# Fitting an antibody to a helical patch of SGT1

How do you grip a surface that is both oily and charged? This site on protein SGT1 homolog, from Amniota, is mostly helical and mixes aromatic and aliphatic side chains with amides, aspartate and lysines. A binder must cover the nonpolar parts without stranding polar groups away from water.

Target sequence: MAAALDLARPRFPDSDVEQDPGAAAQELTVAMEQKPDDAEYYCQRAYAHILLQNYWDAVADAKKSLELNPNNATAFLRKGYVTI

Starting antibody variable domains: VH: EVQLLESGGGLVQPGGSLRLTCATSGFTFSSFAMSWVRQAPGKGLEWVSSYLAKGGRTYYADSVKGRFTISRDNSKSTLSLHMNSLRAEDSALYFCAKEKVPNMPTGGLDSWGQGTLVTVSS VL: DIQMTQSPSTLSASVGDRVTITCRASQSVDDILAWYQQKPGKAPKLLIYTASNLESGVPSRFSGSGSGTEFTLTISSLQPDDFATYYCQHDYEAPPTFGQGTKVEIK

Predicted structure:
């Protein structure tokens, strides 16, 4: 998985999350142990949870991402409305 | 027509167990999140547990975690609540309810059963 | 957890009155808030979803408004069929909590 190999740039592209949302959520959880305040990790784990239909887990991660960086809100809101 | 019918309530002593069942029809059961909501006599509504659609994710109120188990059988279109270690404060009318929007918990609970009464007393 | 507080807890009104019930969330729930009506001995009935959308079959005298933390349910002209207890509920995150209810009684 490309996102797992790019730990120096700790983000997971949407395409990697889409390929295996369960694996992405687990890898993002591990990455958060090293950078627990990185808003992008919560943004991408929220997306993984949306794809897994863990919607309340997705909302919790999206909320945390917005608390850390309010500028992520547009991407989460757009994805959330599209998946309805 | 969407129909939800709860059963399995009754009188039980503290520490006892019950299994509630919600028989459903009139919708594609596997596509919707399902919830148990309870109401103690003369009191308000209290969310108990939800089983999201696809993926099998379950959620519980803190007051019932470790004691109640929600399950669903998509082949029979039934939802169940297995309740263990029952306490007096679990006495309530238990409703089964269906989420309005498939795959998202955003539209509220648009269909409800009539409830099944659970009474826990010594 | 997000707490939902309704006011008033009990409301006495006459047929024809405009009735307003308020629901306050302890944190933002965006517009992911529903209103329910429950008559004695009956299951709750969904009235309003996503703060302001009227559920099919619900009379147009019911309306909802608000977003974030403050929400209202309005009955523009109270009818005899509207004596009931009303509940708000957010469905924004687990646990999806209810307000404590507002009982609307005839004056």

Every structure and binding outcome here is a computational prediction, and none comes from an experiment. Residues are numbered sequentially along each chain, not by an antibody convention. Each variant is compared with its parent, the best design so far.

## 1. What about isoleucine in place of heavy-chain Arg57 and phenylalanine in place of heavy-chain Tyr59?

Prediction: The pair is expected to be harmful. It removes a positive charge and a hydroxyl, but neither design settles reliably on the target, so contacts cannot explain the result.

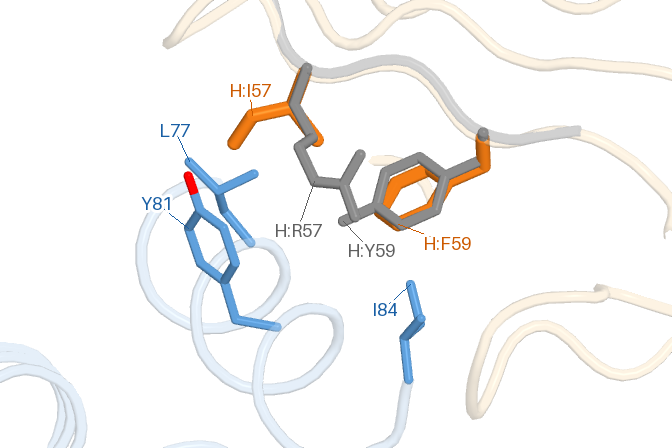
Heavy-chain Ile57 and Phe59 near target Leu77, Tyr81 and Ile84, with the parent overlaid on the new pose (old side chains gray, new orange, target blue). Here and below, any dashes link polar atoms that lie close in one sampled model; the discussion ignores those that don't recur across predictions.

## 2. How does glycine fare in place of light-chain Pro96?

Prediction: This variant is expected to be a weaker binder. Glycine may loosen the third light-chain loop, though the antibody's placement is too uncertain to tell.

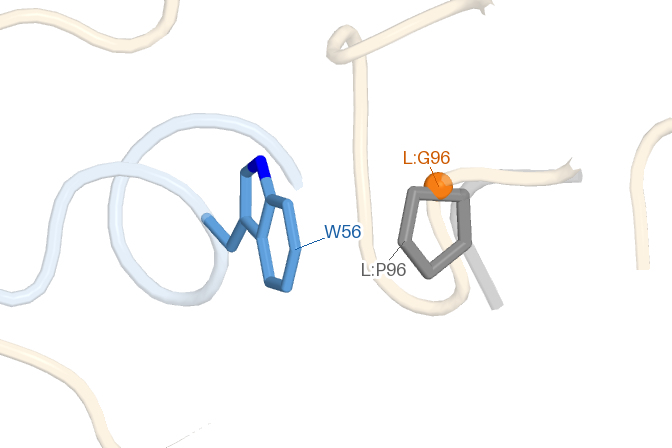
Light-chain Gly96 near target Trp56, with the parent overlaid.

## 3. What about aspartate in place of heavy-chain Ser50 and methionine in place of heavy-chain Leu52?

Prediction: These replacements are expected to be harmless, without helping. Both lie in the second heavy-chain loop, whose contacts remain uncertain. The starting design stays the parent.

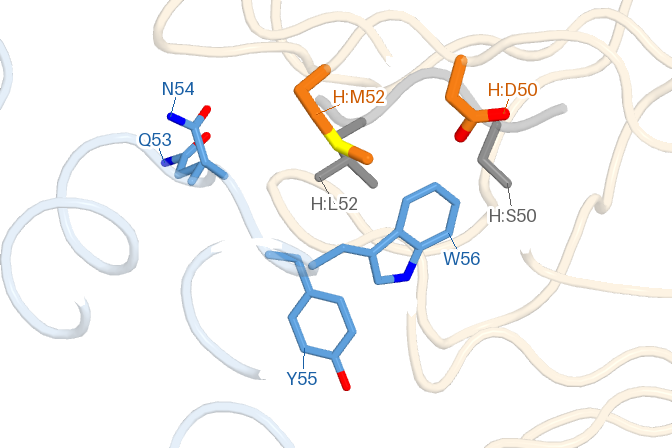
Heavy-chain Asp50 and Met52 beside target Gln53 through Trp56.

## 4. What does glutamate do in place of light-chain Asp91?

Prediction: It is expected to stabilize the complex, and it is carried forward. A credible binding arrangement emerges, with the backbone of light-chain Glu91 hydrogen bonding to target Trp56. The longer side chain has the same charge and may help indirectly, by shaping its loop.

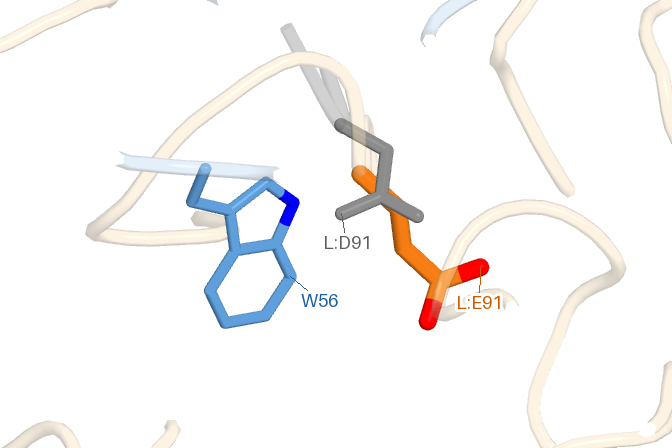
Light-chain Glu91 beside target Trp56.

## 5. What about proline in place of heavy-chain Met104, with leucine and valine in place of light-chain Tyr92 and Glu93?

Prediction: A stronger binder is expected, and it becomes the parent. Heavy-chain Pro104 rests against target Tyr55 and Val82, which methionine only grazes. Light-chain Leu92 keeps tyrosine's contacts with target Val59 and Lys63, but loses Thr83 and a hydrogen bond to Lys79. Light-chain Val93 trades a salt bridge to target Lys63 for contact with Val59 and Ala60.

Better nonpolar fit may outweigh the lost polar bonds, though no single replacement can claim the credit.

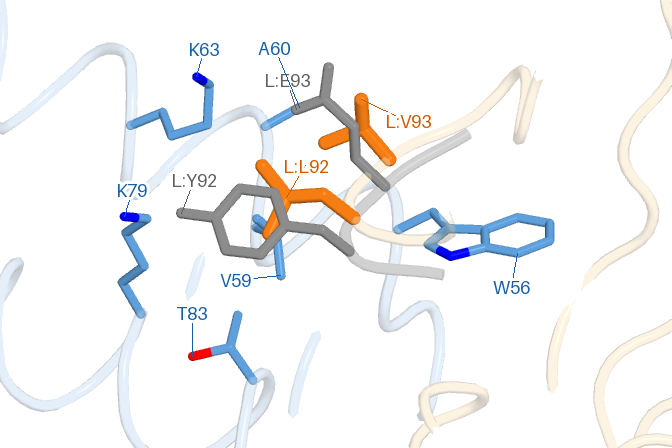
Light-chain Leu92 and Val93 near target Val59, Ala60, Lys63 and Lys79.

## 6. How does leucine fare in place of heavy-chain Arg57?

Prediction: It is expected to destabilize the complex. Leucine still touches target Asn54, but the backbone hydrogen bond to that residue disappears, as does the salt bridge to target Asp57. Nonpolar contact alone seems a poor substitute beside this acidic group.

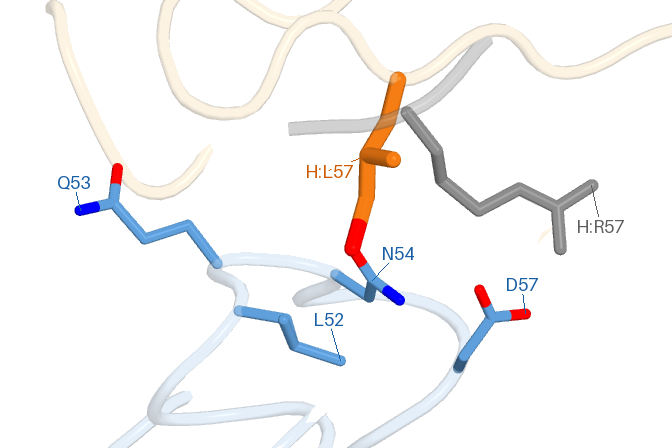
Heavy-chain Leu57 near target Asn54 and Asp57.

## 7. What about tyrosine in place of heavy-chain Pro105 and leucine in place of light-chain Asp30?

Prediction: This variant is expected to be a much weaker binder. Proline lies against target Tyr55 and Trp56. Tyrosine keeps the former but leaves Trp56 for target Tyr81, Val82 and Thr83, hydrogen bonding to the backbone there. Light-chain Leu30 still meets target Lys79 but cannot form aspartate's salt bridge. Either loss could outweigh the new contacts.

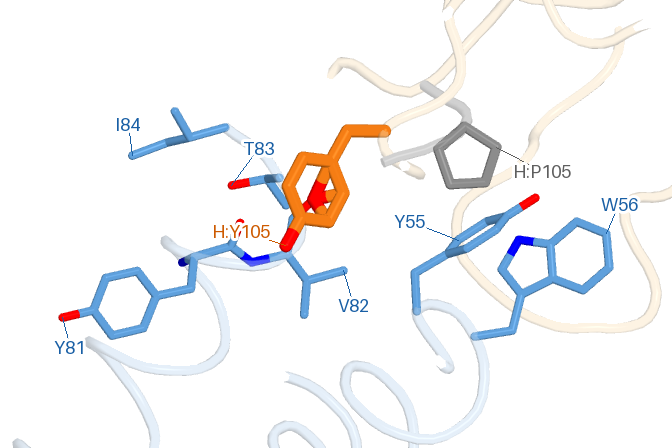
Heavy-chain Tyr105 among target Tyr55, Trp56, Tyr81, Val82 and Thr83.

## 8. What about phenylalanine in place of heavy-chain Pro105 and tryptophan in place of light-chain Gln27?

Prediction: Together they are expected to be harmful. Phenylalanine retains target Tyr55 and Trp56 and adds Val59, while tryptophan leans on target Lys63, which glutamine only brushes. However, heavy-chain Lys54, Asn103 and Pro104 each lose an interaction, suggesting that the bulky rings disturb the surrounding fit.

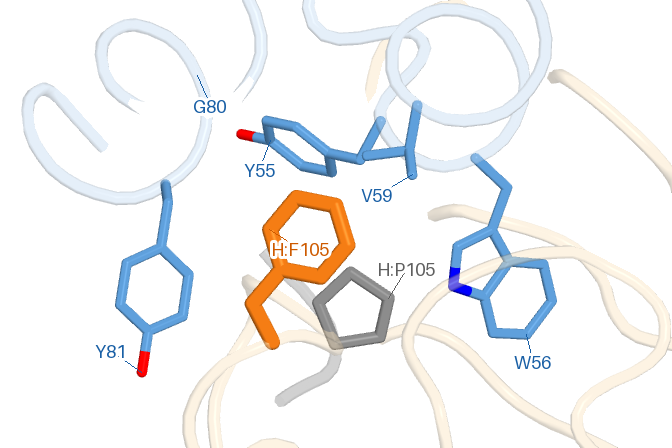
Heavy-chain Phe105 near target Tyr55, Trp56 and Val59, with the parent overlaid.

## 9. What about serine in place of heavy-chain Gly55 and proline in place of heavy-chain Thr106?

Prediction: The pair is expected to be helpful, and both are kept. Glycine only skims target Leu52, whereas serine's hydroxyl hydrogen bonds to target Asn54. Proline gives up threonine's contact with target Thr83 and finds no consistent partner. The gain could reflect the new bond, a stiffer third heavy-chain loop, or both.

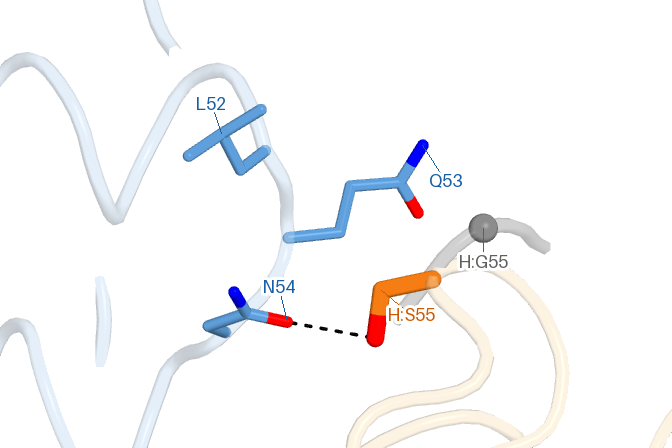
Heavy-chain Ser55 beside target Leu52, Gln53 and Asn54.

## 10. What about asparagine in place of heavy-chain Lys100 and glycine in place of heavy-chain Asn103?

Prediction: A weaker binder is expected. Heavy-chain position 100 has no lasting target contact either way. Glycine loses asparagine's contact with target Tyr55, and neighboring heavy-chain Pro104 lets go of target Trp56, perhaps because the loop is more flexible.

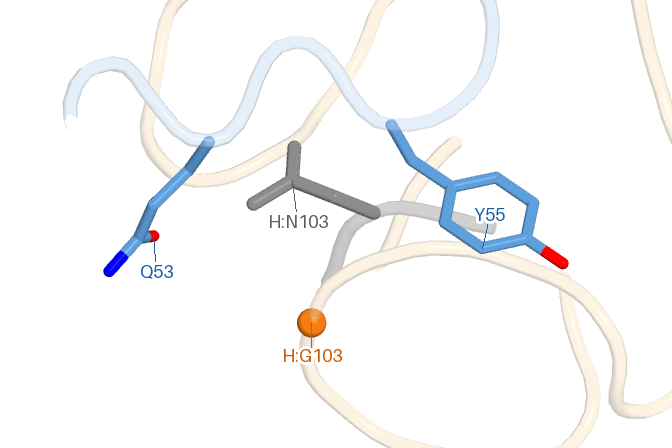
Heavy-chain Gly103 near target Gln53 and Tyr55.

## 11. What does aspartate do in place of light-chain Ala94?

Prediction: It is expected to destabilize the complex severely. Both side chains touch target Trp56, but aspartate puts a charge against the ring, where shedding water is probably costly. The antibody shifts, breaking the hydrogen bond from heavy-chain Ser55 to target Asn54 and bringing heavy-chain Arg57 near the similarly charged target Arg45.

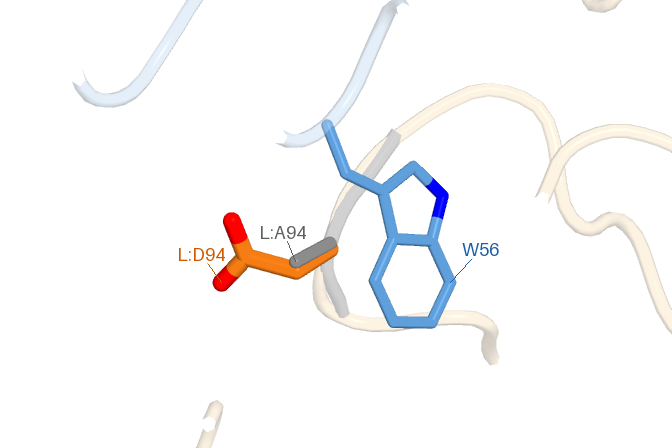
Light-chain Asp94 beside target Trp56, with the parent overlaid.

## 12. What about methionine in place of heavy-chain Leu52, with glycine and serine in place of light-chain Leu92 and Pro96?

Prediction: The combination is expected to be very harmful. Methionine engages target Asn54 and Tyr55 more fully than leucine, but glycine nearly loses target Val59. Serine still touches target Trp56, and the antibody shifts overall. Methionine is part of a neutral pair in variant 3, so a loosened light-chain loop is a plausible but unproven cause.

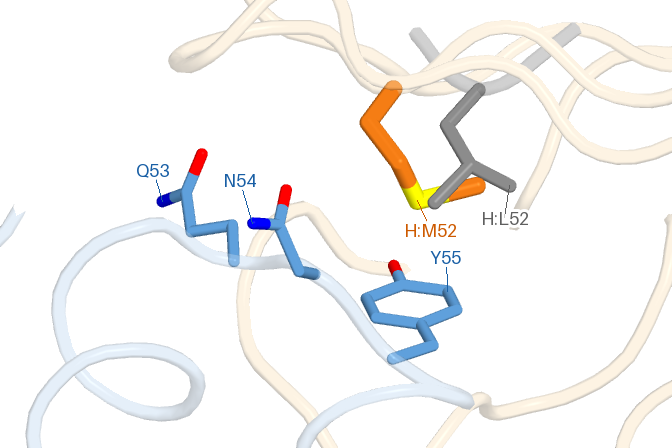
Heavy-chain Met52 near target Gln53, Asn54 and Tyr55.

## 13. What about tyrosine in place of heavy-chain Phe32 and arginine in place of heavy-chain Gly107?

Prediction: This variant is expected to be a stronger binder, and it becomes the parent. Neither position consistently touches the target before or after, so direct contacts do not explain the gain. The effect may be indirect: among other rearrangements, heavy-chain Leu52 and Pro104 take over from Asn103 and Pro105 in covering target Tyr55.

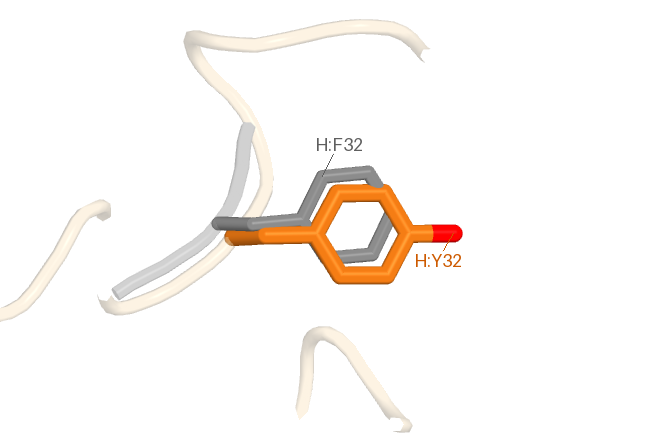
Heavy-chain Tyr32, with no target residue close enough to draw.

## 14. What about aspartate in place of heavy-chain Ser55 and lysine in place of light-chain Glu91?

Prediction: The pair is expected to destabilize the complex greatly. Aspartate loses serine's hydrogen bond to target Asn54 and its contact with Gln53. Lysine preserves the backbone bond to target Trp56. The visible damage is therefore in the heavy chain, although the light-chain charge reversal may also matter.

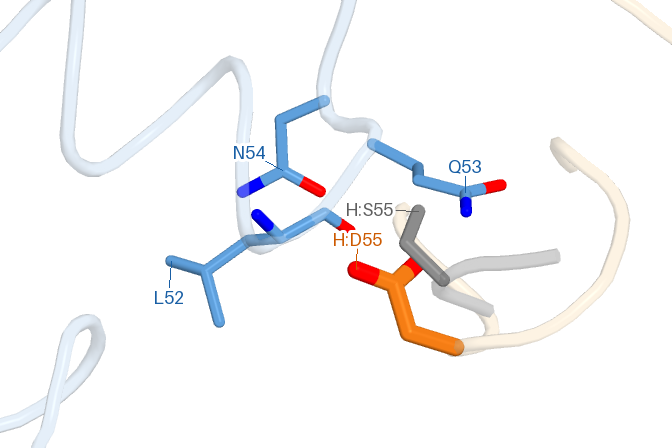
Heavy-chain Asp55 near target Leu52, Gln53 and Asn54.

## 15. How does leucine fare in place of heavy-chain Ser55?

Prediction: A much weaker binder is expected. Leucine's side chain cannot hydrogen bond to target Asn54 and makes only glancing contact with that loop. Light-chain contacts with target Lys63 and Thr83 also vanish. This lone replacement suggests that serine's small size and hydroxyl suit the position.

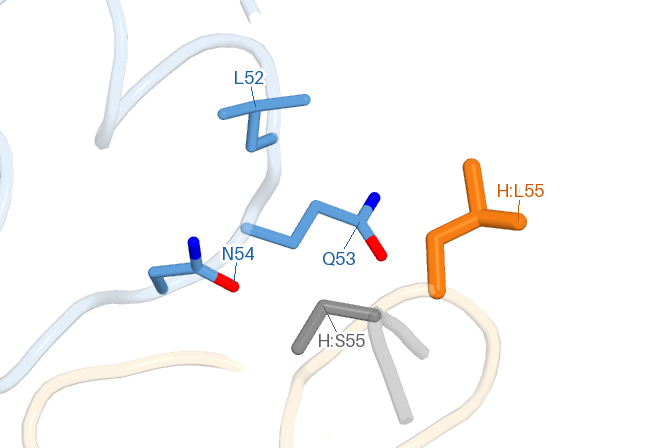
Heavy-chain Leu55 near target Leu52, Gln53 and Asn54.

## What the predictions favor

Variant 13 is the best overall and is predicted to bind far more strongly than the start. It carries heavy-chain Tyr32, Ser55, Pro104, Pro106 and Arg107, with light-chain Glu91, Leu92 and Val93.

Final sequence: VH: EVQLLESGGGLVQPGGSLRLTCATSGFTFSSYAMSWVRQAPGKGLEWVSSYLAKSGRTYYADSVKGRFTISRDNSKSTLSLHMNSLRAEDSALYFCAKEKVPNPPPRGLDSWGQGTLVTVSS VL: DIQMTQSPSTLSASVGDRVTITCRASQSVDDILAWYQQKPGKAPKLLIYTASNLESGVPSRFSGSGSGTEFTLTISSLQPDDFATYYCQHELVAPPTFGQGTKVEIK

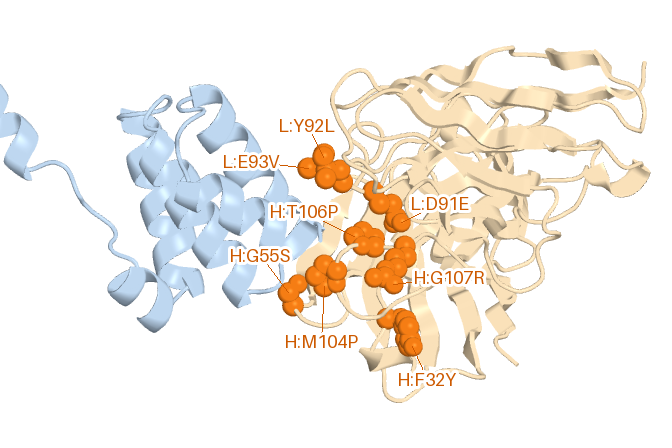
The final complex, with the target pale blue, the binder pale orange and side chains that differ from the start as orange spheres.

At the center, the predictions favor compact, uncharged side chains. Target Trp56 is surrounded by light-chain Ala94 and Pro96 and heavy-chain Ser50, along with the ring of heavy-chain Tyr59 and a backbone bond from light-chain Glu91. Heavy-chain Leu52 and prolines 104 to 106 cover target Tyr55 and Thr83, while light-chain Leu92 and Val93 cover target Val59 and Ala60.

Around that center, they favor matched polar partners: heavy-chain Ser55 for target Asn54, heavy-chain Arg57 and Tyr59 for target Asp57, and light-chain Gln27 and Asp30 for target Lys63 and Lys79, respectively.

Single replacements argue against aspartate at light-chain 94, glycine at light-chain 96, and leucine at heavy-chain 55 or 57. Combined replacements warn, less decisively, against aromatic rings at heavy-chain 105 and glycine at heavy-chain 103 or light-chain 92. Added nonpolar contact appears useful when it meets a nonpolar part of the target and fits without displacing its neighbors.